A surface that mixes hydrophobic side chains with polar and charged ones poses a chemical problem: a binder must cover the former without leaving the latter buried and unpaired. The site considered here spans helices, strands and loops of a DUF6318 domain-containing protein from Geodermatophilus, and the binder is a nanobody. All structures and binding effects below are predicted by computation, not measured.

Target sequence: MGRAARTAAALVVATAALAGCSEAEPASETLPSTSAQAAPTTEALPPLGPADFPMPPEARQKTPAGAVEFTRYYMALGNHIATGPLDPEPLLELSNGCNTCQMVVDSYAADRTAGYMYGPSTYTFAESGPAMIEGDTAAVGFIYAESALTVYRPNGEVVQERSAAATGTLQSGAQLTWDAERVTWLVQILTVG

Starting nanobody: QVQLVESGGGLVQPGGSLRLSCAASGSIFRLSLMGWYRQAPGKQRELVAHISASGSTNYADSVKGRFTISRDNAKNTVYLQMNSLKPEDTAVYYCNELRLKGGSLGRIGNLEVDSWGQGTQVTVSS

Predicted starting complex, target first:
């Protein structure tokens, strides 16, 4: 009696493994379906990042996964700025005492003032193991690569001395510090290659 | 592009001071990262100090506390104040823009300079 019923139920519930399977999907709107459980954290926080490239809520968690997602967002933001009006202020705002971040910001600003424009570029980001958190700091390792970057004058002429070949894969790292007021990580040290 | 002229070198006794100047021309100077480099005989050229457009500075360990980099954006000039000079500071000193090829996080490890000028000789001898 109970065996058959339990067997069937268990099998159906074990397809829960299937539900689990659908593992990775994404987005997880995973049914929150249920309701209350997931008041969207983004609604509770003032947004960060440019309006057309906002920081995702996953990056705003003081966890190893959040540190990785913040670092992924930061590198993506650099690419986003490169494909738009070269407004680098968000990179500086999401950093704290980061000399290399400041150097990149200065370079975007110089190219913007010169009227230069960038051609299309792509990048890849892959985490190198779990982030390490200690108190308010995190260490994130990652592999990063960018395609070639071509810089143009407004008239379409290439600026060879500002253009660059593809980077290849680069072992990289970031040291982050947690800003509890804004509920975000900030880049303190960034090393790419 | 940017034209740079170094000056202010000379012969000085150990413990003395010199102030190097780097006069720059070019439309993007005030937004550029500028550096001082040196090359002693038989050695590779090394970065001594750099200063960002916003005034943030960094120094090689061998010169921290003795050298100060500064800039005057109105005059398109970068300075290196060198105090407590030692014989091992003897070198030709160069200034240059540290150029990130494009604004790119992926290239912060590959700063380049376009070309080198004549430099200015600093000799520290007893």
């Amino acid at each position: 009696m109970g065996r058959a019923a339990r067997t069937a139920a268990a099998l159906v519930v074990a397809t829960a493994a299937l539900a689990g399977c659908s593992e990775a999907e994404p987005a997880s709107e995973t049914l929150p379906s249920t309701s209350a459980q997931a008041a969207p954290t983004t609604e509770a926080l003032p947004p960060l990042g440019p309006a057309d490239f906002p920081m995702p809520p996953e990056a705003r968690q003081k966890t190893p996964a959040g540190a990785v997602e913040f670092t992924r967002y930061y590198m993506a933001l650099g690419n986003h700025i490169a494909t738009g009006p070269l407004d680098p202020e968000p990179l500086l705002e999401l950093s704290n005492g980061c000399n290399t971040c400041q150097m990149v910001v200065d370079s975007y600003a110089a190219d913007r003032t010169a009227g230069y424009m960038y051609g299309p570029s792509t990048y890849t980001f892959a985490e190198s193991g779990p982030a390490m958190i200690e108190g308010d700091t995190a260490a994130v390792g990652f592999i990063y690569a960018e395609s070639a970057l071509t810089v143009y004058r407004p008239n379409g002429e290439v600026v060879q001395e500002r253009s660059a070949a593809a980077t290849g894969t680069l072992q990289s790292g970031a040291q982050l510090t947690w800003d509890a007021e804004r509920v975000t990580w900030l880049v303190q040290i960034l090393t790419v290659g | 592009q940017v034209q740079l002229v170094e000056s202010g070198g000379g012969l000085v006794q150990p413990g003395g001071s010199l102030r190097l100047s780097c006069a720059a021309s070019g439309s993007i100077f005030r937004l550029s990262l500028m550096g001082w480099y040196r090359q002693a005989p038989g050695k590779q050229r090394e970065l001594v100090a750099h200063i960002s457009a916003s005034g943030s500075t960094n120094y090689a360990d061998s010169v921290k506390g003795r050298f100060t980099i500064s800039r005057d954006n109105a005059k398109n000039t970068v300075y290196l104040q060198m105090n407590s000079l030692k014989p091992e500071d003897t070198a030709v000193y160069y200034c240059n823009e540290l150029r990130l090829k494009g604004g790119s996080l992926g290239r912060i490890g590959n700063l380049e300079v376009d070309s080198w000028g004549q430099g200015t000789q600093v000799t520290v001898s007893s």

Numbering is sequential along each chain. Each mutant is built on and compared with the baseline, the best design up to that point.

## Mutant 1: position 108

Ile108→Lys puts a charge into the binder's CDR3. The starting design has no reliable binding pose, so the isoleucine has no assignable contacts. The mutant is predicted to be a worse binder than the baseline. It also lacks a reliable pose, leaving the cause unclear.

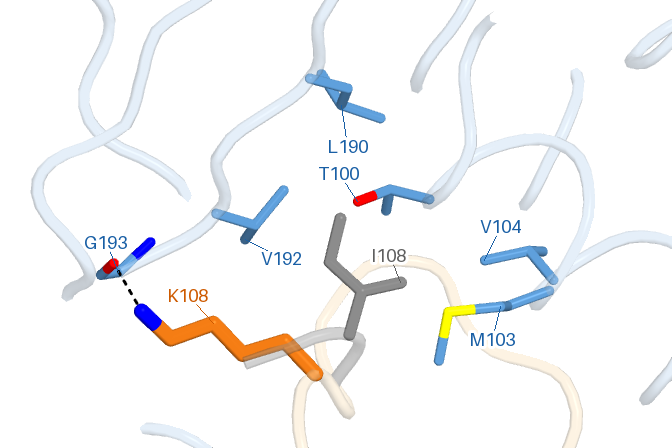
Ile108→Lys near target Val104, Leu190 and Val192, with the old side chain gray, the new one orange and target residues blue. Dashes in these pictures mark polar contacts in a single prediction; the text follows the consensus of the predictions, so the two can differ.

## Mutant 2: positions 101 to 104

Lys101→Val + Gly102→Arg + Gly103→Pro + Ser104→Lys rewrites a CDR3 stretch whose contacts are likewise undefined. The set makes predicted binding weaker. No dependable pose emerges to explain why.

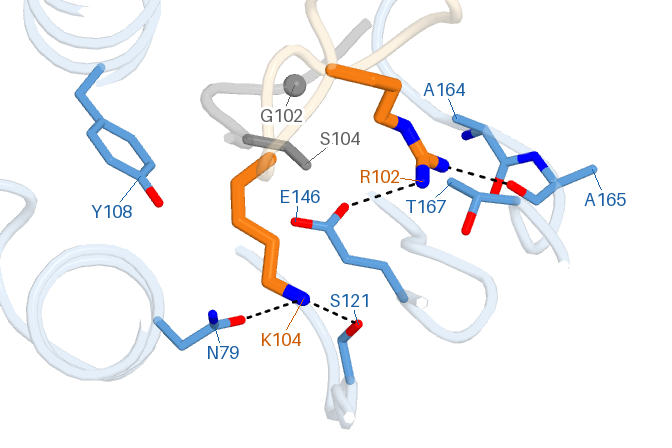
Ser104→Lys and Gly102→Arg near target Tyr108, Glu146 and Ala164.

## Mutant 3: all three CDRs

Arg30→Ser + Ser56→Ala + Leu100→Phe + Gly103→Ile again replaces residues without established contacts. This binder shows a large gain in predicted affinity and becomes the baseline.

A defined pose now appears. Ile103 lies against target Ser107, Tyr108, Asp111 and Tyr118, and its backbone hydrogen-bonds to Tyr108. Phe100 rests on target Met103 and Ser107, and Ala56 on target Asn99 and Gln102, while Ser30 makes no lasting contact. Added nonpolar packing probably helps, although this mutant cannot apportion the credit.

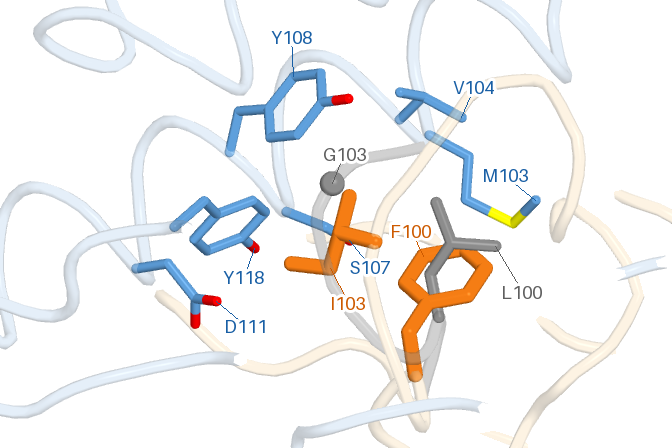
Gly103→Ile and Leu100→Phe with target Met103, Ser107, Tyr108 and Tyr118.

## Mutant 4: CDR2 and CDR3

The replacements are Ser52→His + Asn58→Ser + Lys101→Thr + Ser104→Gly. In the baseline, Ser52 touches target Met103 and hydrogen-bonds to Asp106, while Asn58 grazes target Asn99, Thr100 and Met103. Lys101 hydrogen-bonds to the target backbone at Gln160 and Ser163, and Ser104 to target Glu146. The change hurts predicted binding severely. No reliable pose remains, plausibly because several polar contacts are disturbed together.

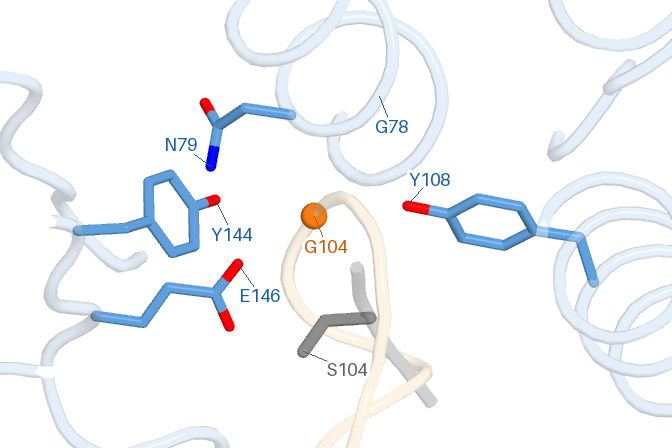
Ser104→Gly near target Tyr108, Tyr144 and Glu146.

## Mutant 5: position 103

Ile103→Gly removes the side chain lying against target Ser107, Tyr108, Asp111 and Tyr118. The modelled grip loosens greatly. Glycine only brushes this patch, and Lys101 loses its bond to target Gln160. This isolated reversal marks Ile103 as a major contributor, probably by covering the tyrosines and making the loop less flexible.

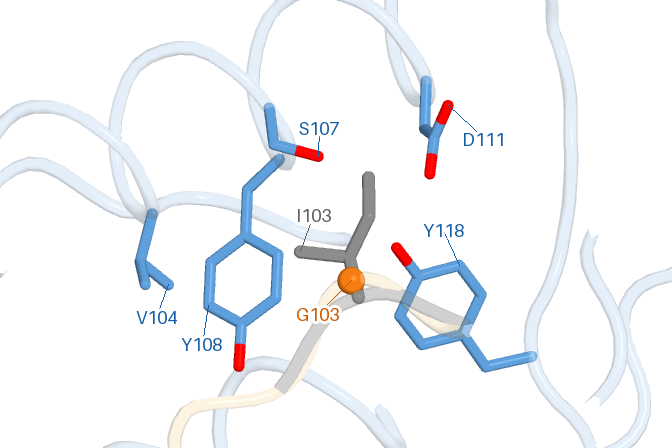
Ile103→Gly with target Ser107, Tyr108, Asp111 and Tyr118.

## Mutant 6: position 53

Ala53→Leu enlarges a CDR2 residue in light contact with target Asp106. The predicted binding outlook is negative. Leucine makes no more contact than alanine, and Ala56 loses its packing on target Asn99, suggesting that the bulk nudges CDR2 out of place.

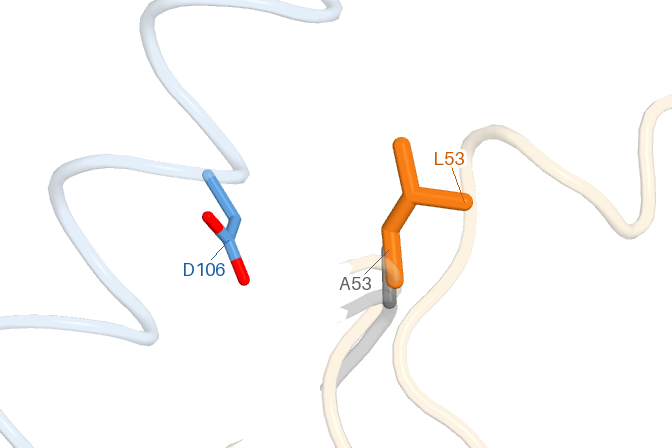
Ala53→Leu beside target Asp106.

## Mutant 7: positions 101 and 105

Lys101→Tyr + Leu105→Thr replaces the lysine bonded to the target backbone and a leucine nestled among target Tyr74, Met75, Gly78 and Val104. The mutant is predicted to be a far worse binder, and its pose becomes uncertain. Small, polar threonine may fill that hydrophobic pocket poorly, though the tyrosine could also contribute.

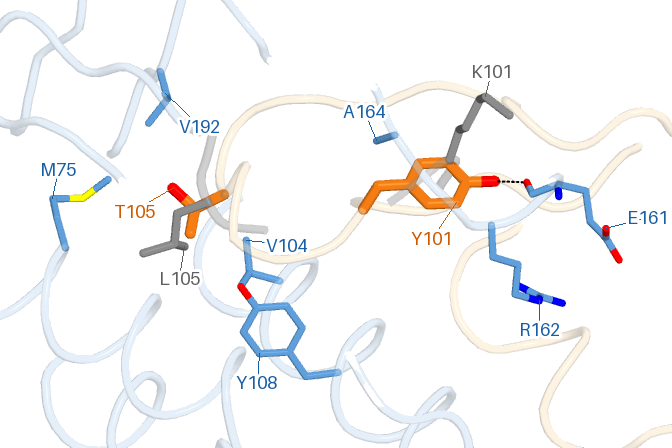
Leu105→Thr and Lys101→Tyr near target Met75, Val104 and Arg162.

## Mutant 8: across CDR3

The replacements are Arg99→Glu + Phe100→Leu + Leu105→Phe + Asn110→Asp. Arg99 lies near the like-charged target Arg162, Phe100 covers target Met103 and Ser107, Leu105 fills its pocket, and Asn110 has no stable partner. The set makes computed binding much weaker. No dependable pose survives, and any benefit from the charge reversal may be outweighed by crowding at position 105.

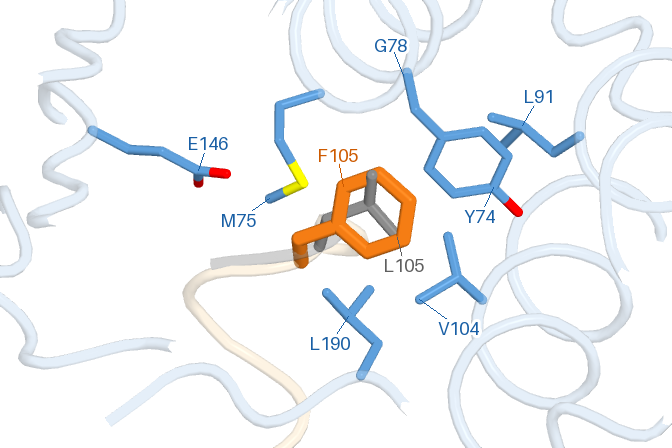
Leu105→Phe among target Tyr74, Met75, Gly78 and Val104.

## Mutant 9: all three CDRs

Leu33→Tyr + Ala56→Asn + Ile103→Phe + Arg107→Leu alters residues that pack on target Met103, Asn99 and Tyr108, respectively, and an arginine salt-bridged to target Glu146. That arginine also hydrogen-bonds to the target backbone at Ser147 and Ala165. The binder shows a large loss of predicted affinity and has no settled pose. Leucine cannot supply arginine's polar bonds, but the three enlarged side chains may matter too.

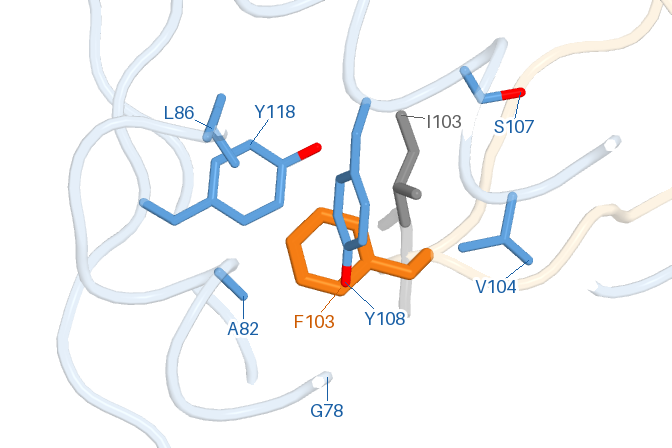
Ile103→Phe, laid onto the baseline pose, near target Ser107, Tyr108 and Tyr118.

## Mutant 10: positions 56 and 105

Ala56→Ser + Leu105→Phe changes the alanine on target Asn99 and Gln102 and the leucine beside target Tyr74 and Met75. The pair badly hurts predicted binding. Both mutants carrying Phe105 lack a reliable pose, consistent with a pocket too tight for the ring, but neither isolates it.

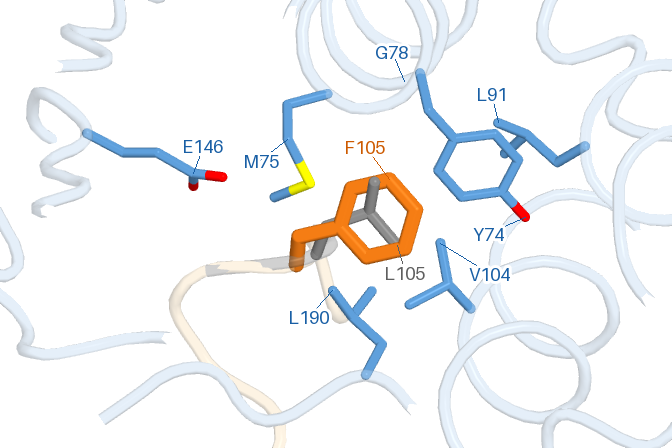
Leu105→Phe with target Tyr74, Met75, Leu91 and Val104.

## Mutant 11: position 109

Gly109→Arg adds a long, charged side chain where CDR3 has no persistent target contact. The modelled grip neither tightens nor loosens appreciably, so the baseline stands. Arginine hydrogen-bonds to the backbone of target Gly193, but such a peripheral bond probably gains little over bonding to water.

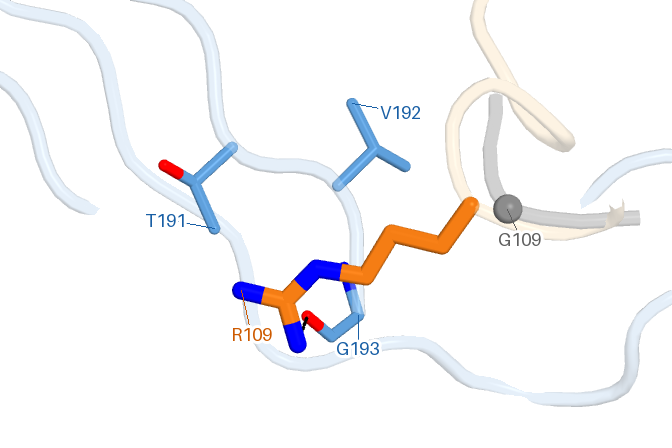
Gly109→Arg near target Thr191, Val192 and Gly193.

## Mutant 12: position 54

Ser54→Thr adds a methyl group to a CDR2 serine that hydrogen-bonds to target Gln102 and Asp106. The computed outlook for binding is unfavorable. Threonine packs on Asp106 and keeps a side-chain bond to it, but the bond to Gln102 and the backbone bond to Asp106 disappear. Ala56 also leaves target Asn99, so branching seems to disturb a closely fitted turn.

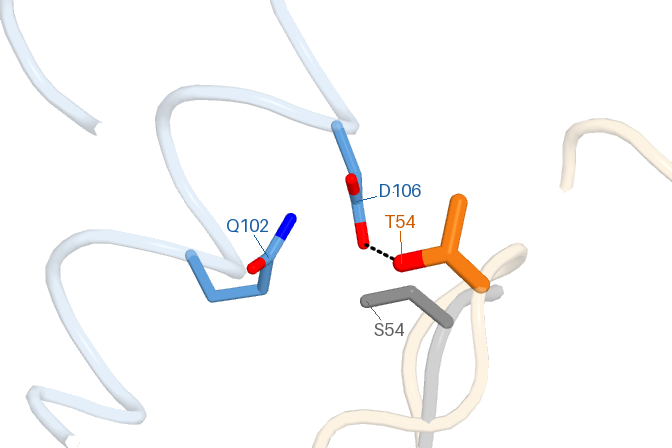
Ser54→Thr with target Gln102 and Asp106.

## Mutant 13: the middle of CDR3

The replacements are Lys101→Arg + Ser104→Ala + Leu105→Ile + Gly106→Ser. Ser104 and the Gly106 backbone both hydrogen-bond to target Glu146, flanking Leu105 in its pocket, while Lys101 contacts the target backbone. The mutant is predicted to be a much poorer binder, with no trustworthy pose. Although each replacement is modest, losing a hydroxyl while reshaping its neighbors may spoil the fit around Glu146.

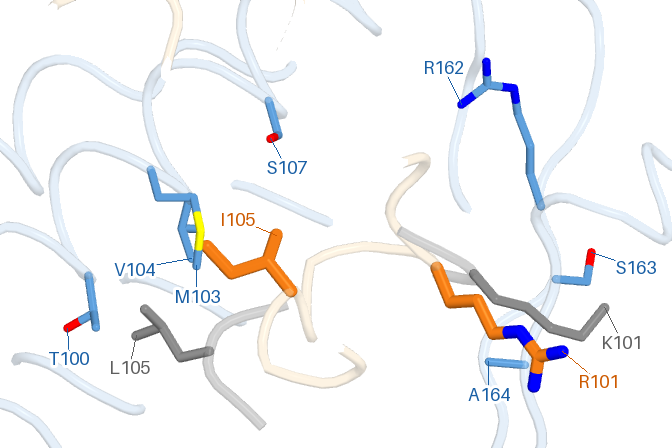
Leu105→Ile and Lys101→Arg, laid onto the baseline pose, near target Val104, Arg162 and Ser163.

## Mutant 14: position 99

Arg99→Gln removes the positive charge close to target Arg162. It makes predicted binding much weaker. Gln99 hydrogen-bonds to Arg162 and Leu31 gains packing on target Thr113, while Lys101 loses its bond to target Gln160. These contacts do not explain so large a drop.

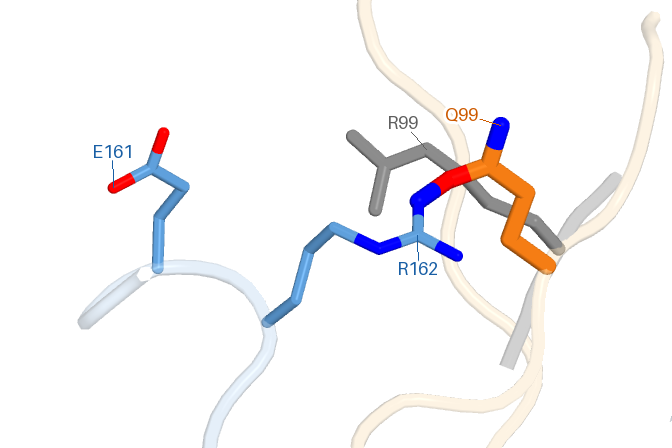
Arg99→Gln beside target Glu161 and Arg162.

## Mutant 15: all three CDRs

Leu33→Tyr + Ser54→Asn + Asn58→Pro + Gly106→Pro alters the packing on target Met103, the hydrogen bonds to target Gln102 and Asp106, a glancing contact near target Thr100, and the backbone bond to target Glu146. The binder shows a steep loss of computed affinity, and its pose is unresolved. Proline has no backbone NH to offer Glu146, one of several possible causes.

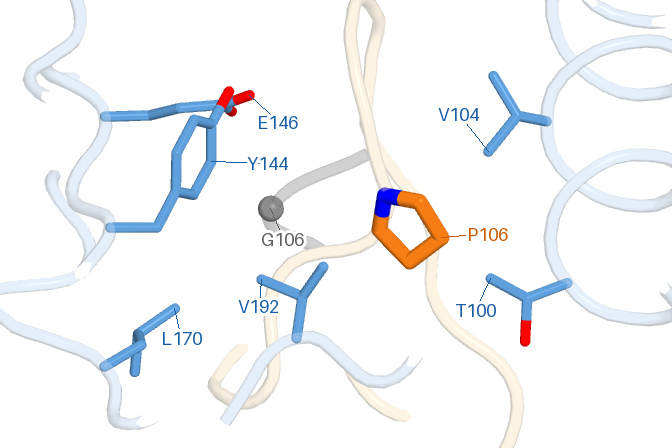
Gly106→Pro near target Tyr144, Glu146 and Leu170.

## Mutant 16: position 103

Ile103→Trp places a large aromatic group where isoleucine meets target Ser107, Tyr108, Asp111 and Tyr118. The change greatly hurts predicted binding and leaves no reliable pose. Together with the glycine result, this suggests that the patch needs filling but has limited room.

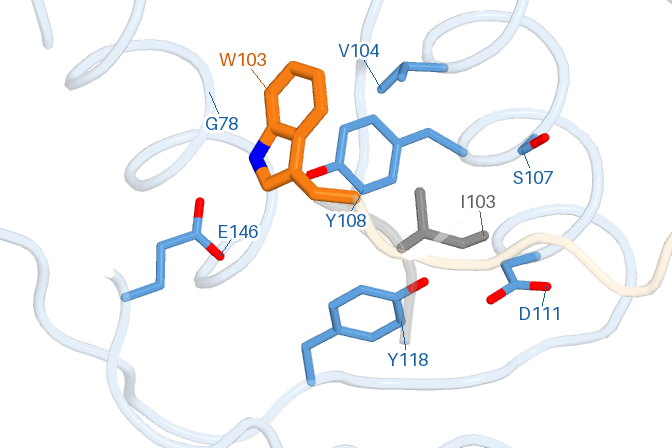
Ile103→Trp, laid onto the baseline pose, near target Tyr108, Asp111 and Tyr118.

## Mutant 17: positions 100 and 114

Phe100→Leu + Asp114→Leu changes the ring on target Met103 and Ser107 and an aspartate without steady target contact. The modelled grip tightens, and both replacements enter the baseline.

Leu100 packs on target Met103 and Val104, whereas Leu114 stays off the interface. Arg99 now rests against target Arg162, and Lys101 trades its bond to the target backbone at Gln160 for one at Glu161. The loop may be better seated, but neither replacement can be credited alone.

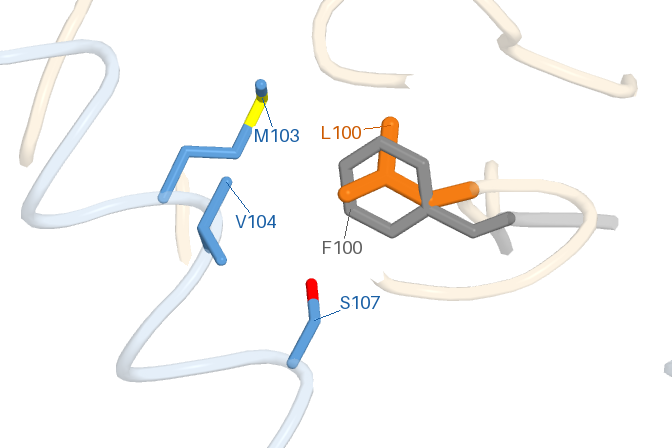
Phe100→Leu with target Met103, Val104 and Ser107.

## Mutant 18: position 101

Lys101→Gln neutralizes the residue bonded to the target backbone at Glu161 and Ser163. The predicted binding outlook is positive, and the replacement is kept.

Gln101 only skims target Ala164, and Arg99 takes over the bond to Glu161. His50 loses its packing on target Met103, and Gly102 its backbone bond to target Arg162. The contacts alone do not explain the gain, though less positive charge near Arg162 may help.

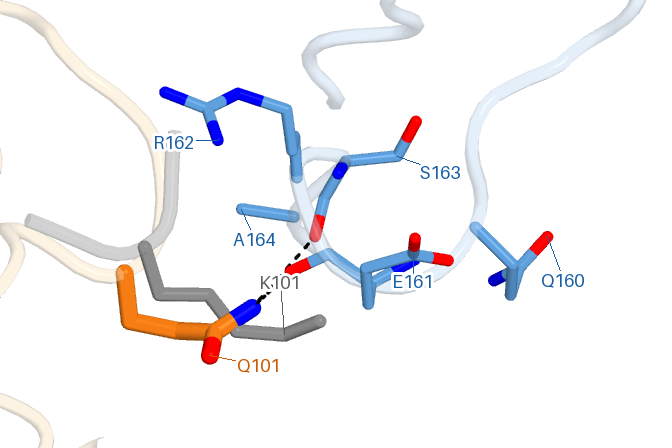
Lys101→Gln near target Glu161, Arg162, Ser163 and Ala164.

## What the predictions favor

The best design carries Arg30→Ser + Ser56→Ala + Lys101→Gln + Gly103→Ile + Asp114→Leu. It has a well-defined modelled interface and is predicted to bind far better than the start.

Final nanobody: QVQLVESGGGLVQPGGSLRLSCAASGSIFSLSLMGWYRQAPGKQRELVAHISASGATNYADSVKGRFTISRDNAKNTVYLQMNSLKPEDTAVYYCNELRLQGISLGRIGNLEVLSWGQGTQVTVSS

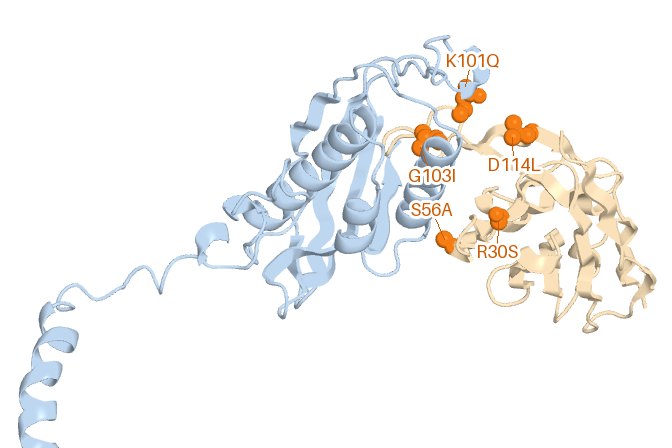
The final complex, with the target pale blue, the binder pale orange and side chains that differ from the start as orange spheres.

The predictions favor medium-sized aliphatic side chains in CDR3. The clearest case is Ile103 against target Tyr108 and Tyr118. With less direct support, Leu105 suits the pocket at target Tyr74 and Met75, Leu100 covers target Met103 and Val104, and Ile108 lies on the target strand from Leu190 to Val192.

Polar groups complete the fit. The binder's Ser104, Gly106 backbone and Arg107 converge on target Glu146, while small CDR2 residues (Ser52, Ala53, Ser54 and Ala56) line the helix bearing target Asn99, Gln102 and Asp106. Near target Arg162, arginine is preferred to glutamine at binder position 99, and glutamine to lysine at 101.

The predictions argue against glycine or tryptophan at binder position 103, added bulk at 53 or 54, and, more tentatively, replacing Leu105 or disturbing the bonds to target Glu146.